# A two-helix minibinder against Ubiquitin-related modifier 1

The starting design was a 63-residue minibinder that laid two helices across the strands and loops of its target, Ubiquitin-related modifier 1.

Starting design: NKKEEEEEELERLIELFRKVLEKKIEAIKNAKDGKEKKKLIKRLIKFVKRFIKILKNIMKRMQ

Target: MSDAAKGAAGPTIPITIEFTGGLELLFGNERKHKVSLPASMEDGNPTNIAYLLPYLVDNLMQDQRKEMFIMEDNVRPGILVLINDADWELEGEEKYELQAGDNIVFVSTLHGG

All structures and binding effects here were model predictions, so experiments might disagree.

On binder helix 1, E9 hydrogen-bonded to target T20 and G21, while L13, L16 and V20 covered a hydrophobic patch at target V107 and L82. Binder K19 and K24 formed salt bridges with target D85 and D87, respectively. On helix 2, R43 and K46 paired with target E89, and binder F47, R50 and I54 rested against target L80. Each mutant was made from, and compared with, the best design so far, called the parent sequence.

Mutant 1. What R12S, L13S, L16Y and K23F produced was far weaker predicted binding. No reliable bound structure emerged, so the new contacts were unknown. Binder L13 and L16 had covered the hydrophobic patch, and K23 had hydrogen-bonded to the backbone of target N84. Disturbing these together plausibly unseated helix 1.

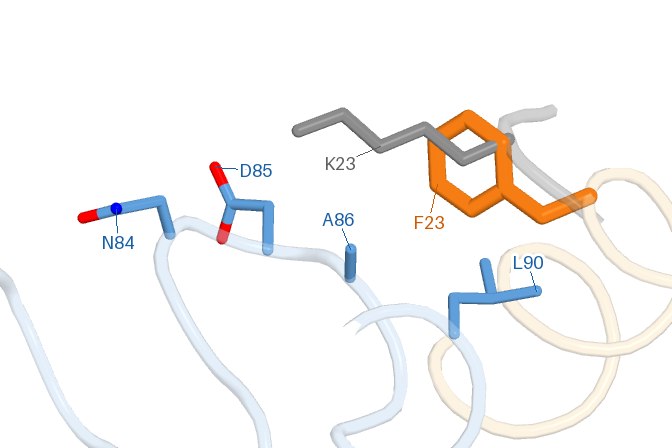
K23F near target N84, D85, A86 and L90, with the old side chain gray, the new one orange and target residues blue. These views use one predicted model apiece and draw its polar contacts as dashes; some don't hold up in repeat predictions, and the text doesn't count them.

Mutant 2. R12F was evaluated alone, and the result was a far looser predicted binder than the parent sequence. Phenylalanine replaced a like-charge encounter with target R31 by packing against target E18 and R31. However, binder E9 lost its salt bridge to that arginine, and binder I54 left target S108. These losses may have contributed.

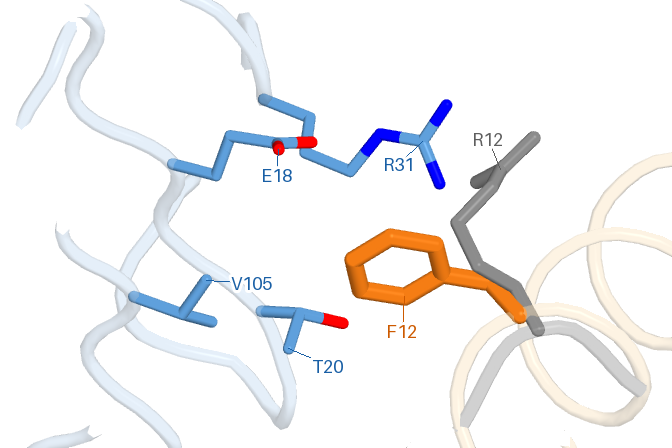
R12F near target E18, T20, R31 and V105.

Mutant 3. Predicted affinity after L13I stood below that of the parent sequence. The side chain moved from target V107 to the more polar T20, and binder R61 lost its hydrogen bond to target G21. Isoleucine branches closer to the backbone than leucine, which may have spoiled the hydrophobic fit.

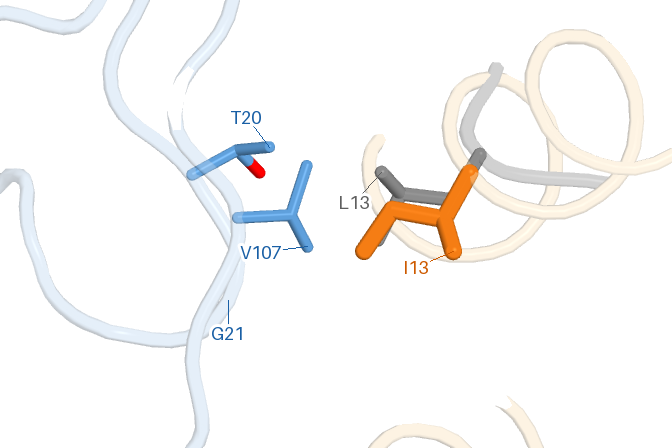
L13I near target T20, G21 and V107.

Mutant 4. The modelled effect of I54V on affinity was detrimental. Isoleucine had spanned target L80, V107 and S108, whereas valine reached V107 and T109. One carbon smaller, it probably filled this site less well, despite new contacts elsewhere.

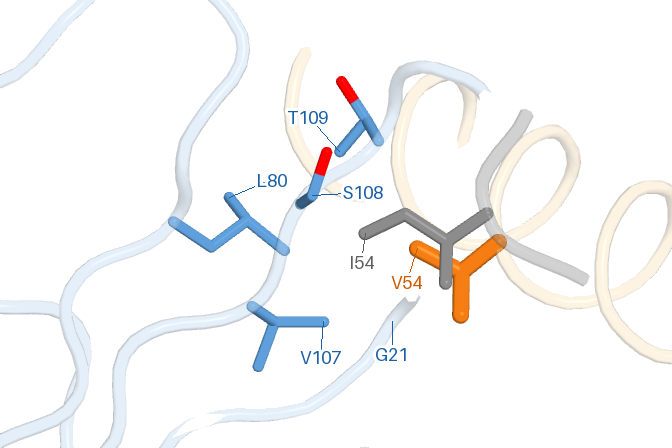
I54V near target L80, V107, S108 and T109.

Mutant 5. The R12Y, L13F, R43S and K46H mutant looked like a far worse binder in the prediction. The aromatic rings found contacts around target T20, but binder S43 and H46 gave up both salt bridges to target E89. Binder E9 also lost its bonds to target T20 and R31. The new packing apparently could not compensate.

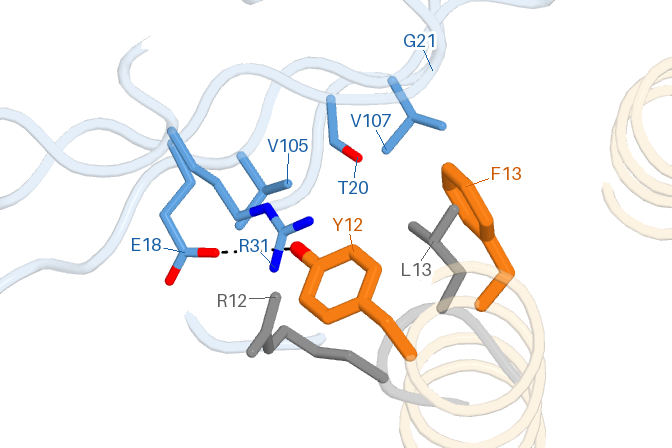
R12Y and L13F near target E18, T20, G21 and V107.

Mutant 6. When R12F, K24Y, R50G and F51M were introduced, predicted binding improved. Binder Y24 traded a salt bridge for a hydrogen bond to target D87 and laid its ring against target L90. Binder G50 and M51 only grazed the target, while I54 and N57 gained contacts with target T109, perhaps because helix 2 could settle differently. No single substitution could be credited, and R12F had been harmful alone, so context evidently mattered. All four were carried forward.

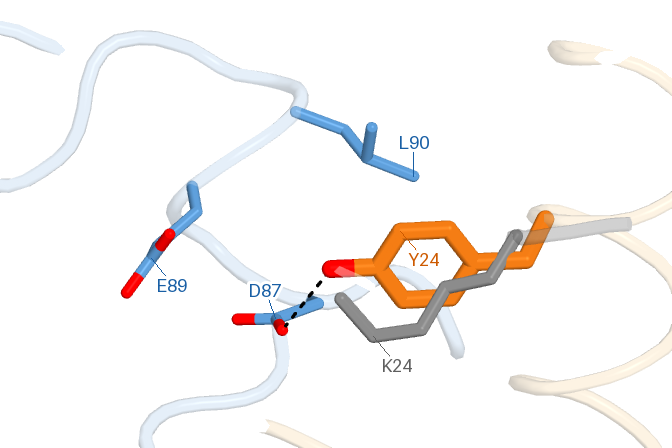
K24Y near target D87, E89 and L90.

Mutant 7. L16V, K23E, Y24F and F47T produced far weaker computed binding, with no dependable bound structure. Inferring from the old contacts, the smaller residues at binder positions 16 and 47 would cover less of target L82. Binder F24 lacked a hydroxyl to offer target D87, and binder E23 put negative charge beside an acidic loop.

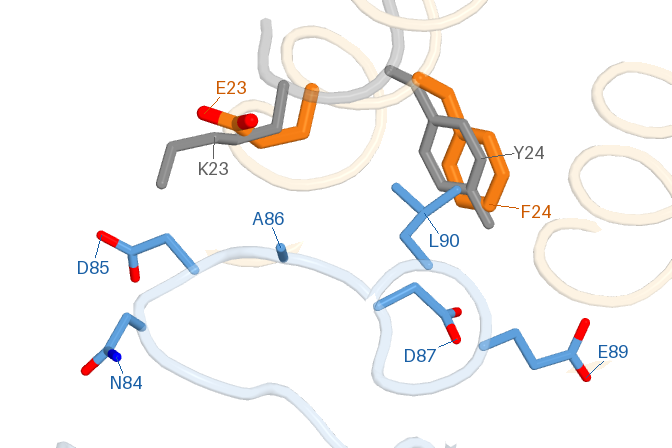
K23E and Y24F near target D85, A86, D87 and L90.

Mutant 8. K19R, L40M, F47P and N57V were evaluated together and gave a far looser predicted binder. Binder R19 gained a salt bridge to target D85, but binder P47 lost most of the packing at target L80 and L82, and valine lost the hydrogen bond to target T109. Proline may also have distorted helix 2.

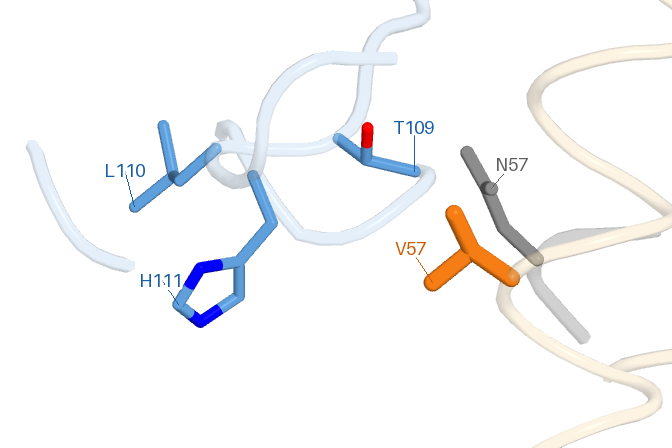
N57V near target T109, L110 and H111.

Mutant 9. Computed affinity after L16I stood about level with that of the parent sequence. Isoleucine kept target L82 and V105 and lost only D85, suggesting that the hydrophobic contacts mattered most here. Leucine was retained.

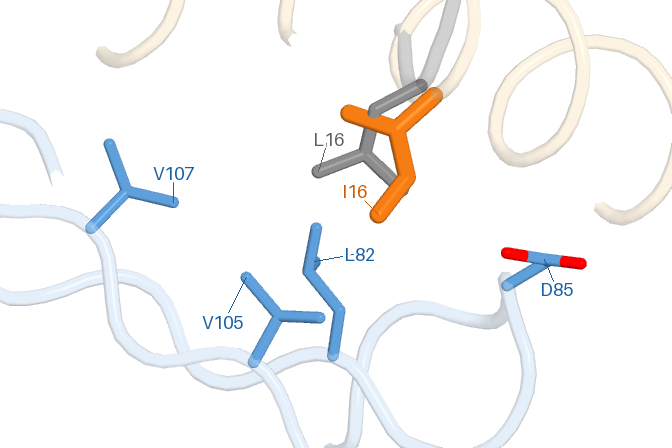
L16I near target L82, D85, V105 and V107.

Mutant 10. For L40V, essentially no effect on affinity was expected. Both side chains merely brushed target L90, and the small contact gains and losses elsewhere apparently balanced. The substitution was not kept.

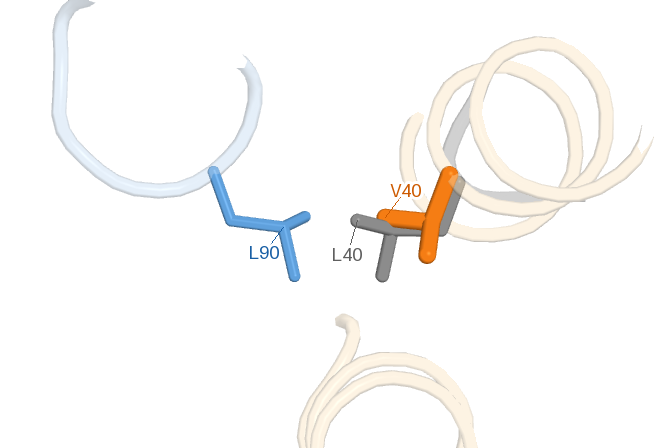
L40V near target L90.

Mutant 11. With L13Q, F47D, I54Y and N57K, the modelled binder looked far worse than the parent sequence. The first three positions lost their packing against target L80, L82 and V107, and binder D47 sat near the like charge of target D87. New hydrogen bonds to target T20 and H111 seemed a poor exchange for that hydrophobic cover.

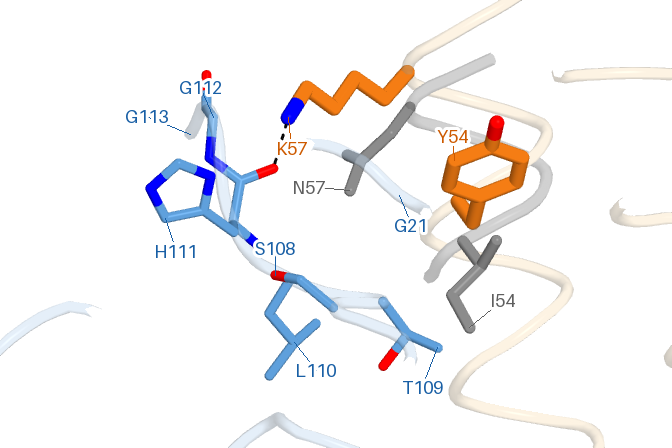
I54Y and N57K near target S108, T109, H111 and G112.

Mutant 12. When F12W, K19V, K46L and K60F were introduced, predicted binding declined steeply. Tryptophan added contact with target T20, valine still met target D85, and binder F60 found no lasting partner. Likelier causes were the lost salt bridge from binder K46 to target E89 and a looser hold on target T109.

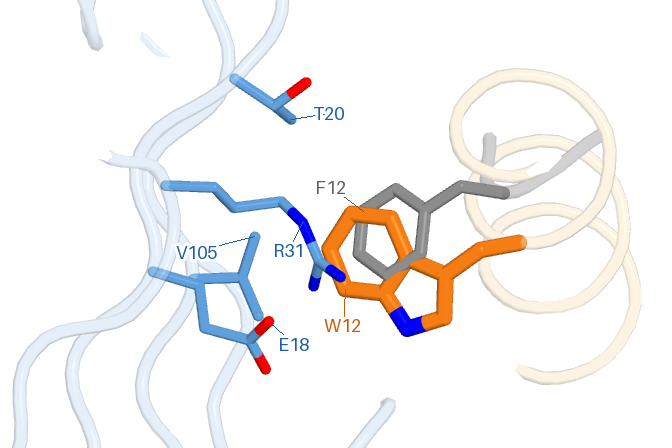
F12W near target E18, T20, R31 and V105.

Mutant 13. What F12Y, Y24S, I54V and N57D produced was weaker modelled binding. Tyrosine and aspartate hydrogen-bonded to target E18 and T109, respectively, but serine lost target D87 and scarcely reached L90. Valine again lost target L80, consistent with its cost in mutant 4.

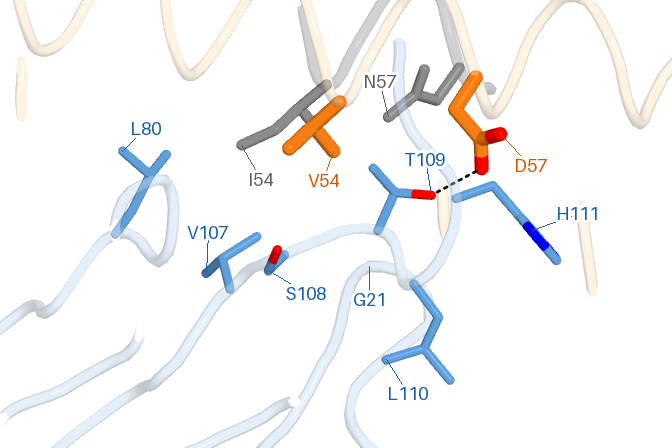
I54V and N57D near target L80, V107, T109 and H111.

Mutant 14. Next evaluated were F12Y, L16Q, Y24H and L40A, giving a far looser computed binder. Histidine preserved the contacts with target D87 and L90, but binder Y12 made only glancing contacts and A40 no stable ones. Glutamine hydrogen-bonded to target D85 and left target L82 and V105, a plausible cost because isoleucine had kept both and been tolerated.

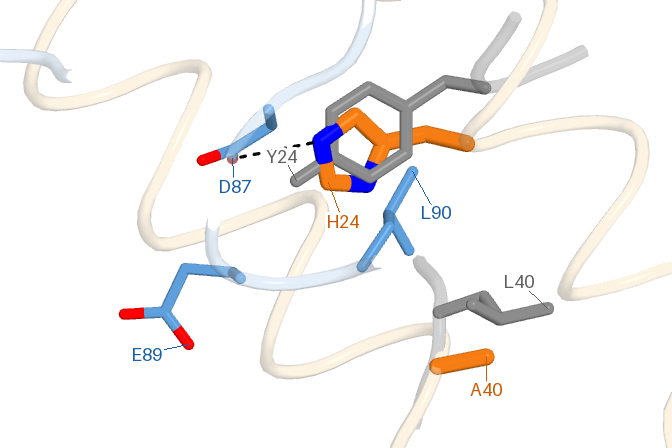
Y24H and L40A near target D87, E89 and L90.

Mutant 15. Predicted affinity after K23L fell below that of the parent sequence. Leucine kept target A86 and added D85, so the contacts did not explain the decline. Lysine's positive charge may have suited this acidic loop even without a salt bridge.

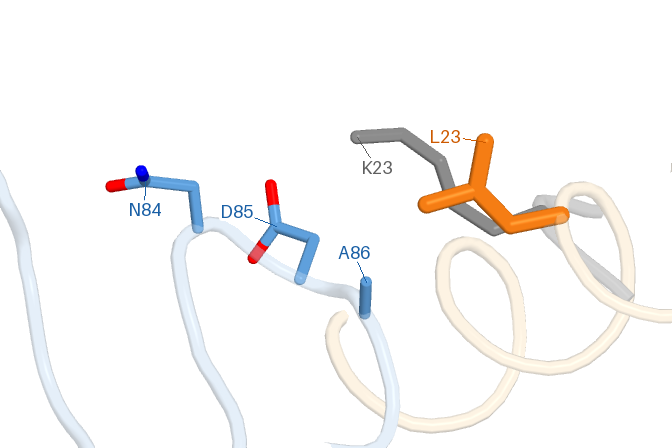
K23L near target N84, D85 and A86.

Mutant 16. The computed effect of G50L on affinity was detrimental. Leucine packed against target L80 and T109, which glycine had hardly reached. More contact did not help, perhaps because bulk here hindered the seating of helix 2.

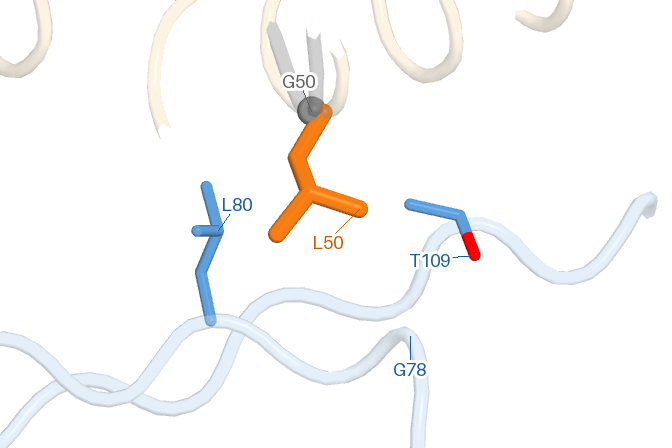
G50L near target G78, L80 and T109.

Mutant 17. The L40N mutant looked like a better binder than the parent sequence in the prediction. Asparagine, like leucine, only skimmed target L90. Binder A27 gained contact with that residue, but had also done so with the neutral L40V, so the contacts left the gain unexplained. A polar residue may simply have suited this edge position. L40N was carried forward.

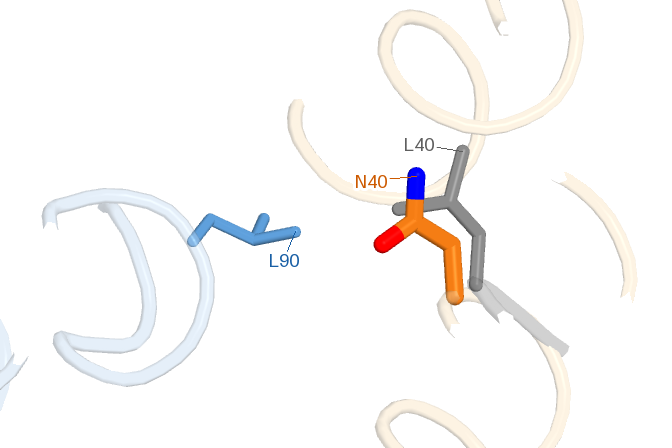
L40N near target L90.

Mutant 18. When R43K was introduced, predicted binding held about steady. Lysine kept the packing and backbone hydrogen bond at target E89 but not the salt bridge, which seemed dispensable while a positive charge remained nearby. Arginine was retained.

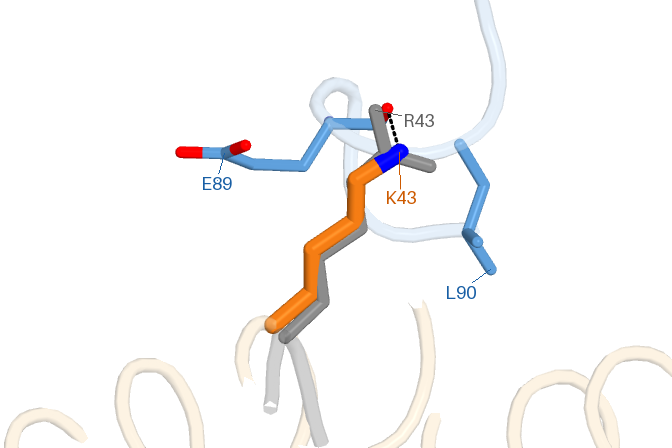
R43K near target E89 and L90.

Mutant 19. What E9Y produced was weaker predicted binding. Tyrosine kept the backbone hydrogen bond to target G21 and removed a like charge near target E24, but lost the hydrogen bond to target T20. Binder F12 and L13 also lost target E18 and V107, respectively, suggesting that the ring disturbed its neighbours.

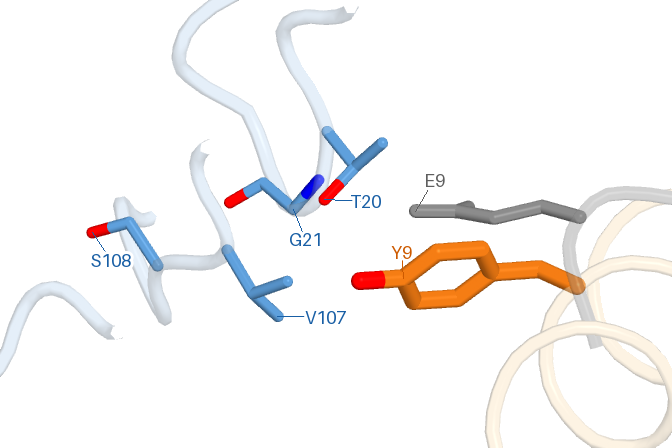
E9Y near target T20, G21, V107 and S108.

The best design overall was mutant 17, carrying R12F, K24Y, L40N, R50G and F51M. It was predicted to bind far better than the starting design, with a confidently modelled interface.

Final design: NKKEEEEEELEFLIELFRKVLEKYIEAIKNAKDGKEKKKNIKRLIKFVKGMIKILKNIMKRMQ

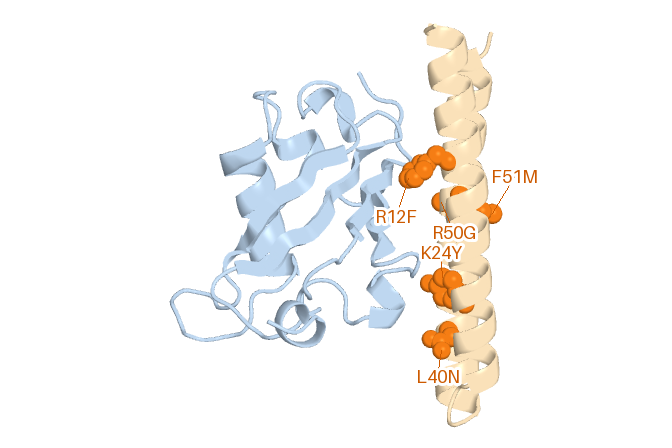
The final complex, with the target pale blue, the binder pale orange and side chains that differ from the start as orange spheres.

Against this target, the predictions favored well-fitted hydrophobic cover for its strand residues L80, L82, V105 and V107. On the binder, that meant leucine at 13, leucine or isoleucine at 16 and isoleucine at 54, supported by V20 and F47. Around this core they favored hydrogen bonds from binder E9 to target T20 and G21, from binder Y24 to target D87, and from binder N57 to target T109. Positive residues at binder positions 23, 43 and 46 appeared to suit the target's acidic stretch from D85 to E89. Glycine was preferred at binder position 50 and asparagine at 40. The evidence for positions 24, 46, 47 and 57 came only from combined substitutions, and F12 was accepted only in combination.

The predictions disfavored reshaping binder L13, shrinking I54, or placing tyrosine at 9 or leucine at 23 or 50. Combinations that put polar residues or proline into the hydrophobic core fared especially badly, even when they added hydrogen bonds or a salt bridge.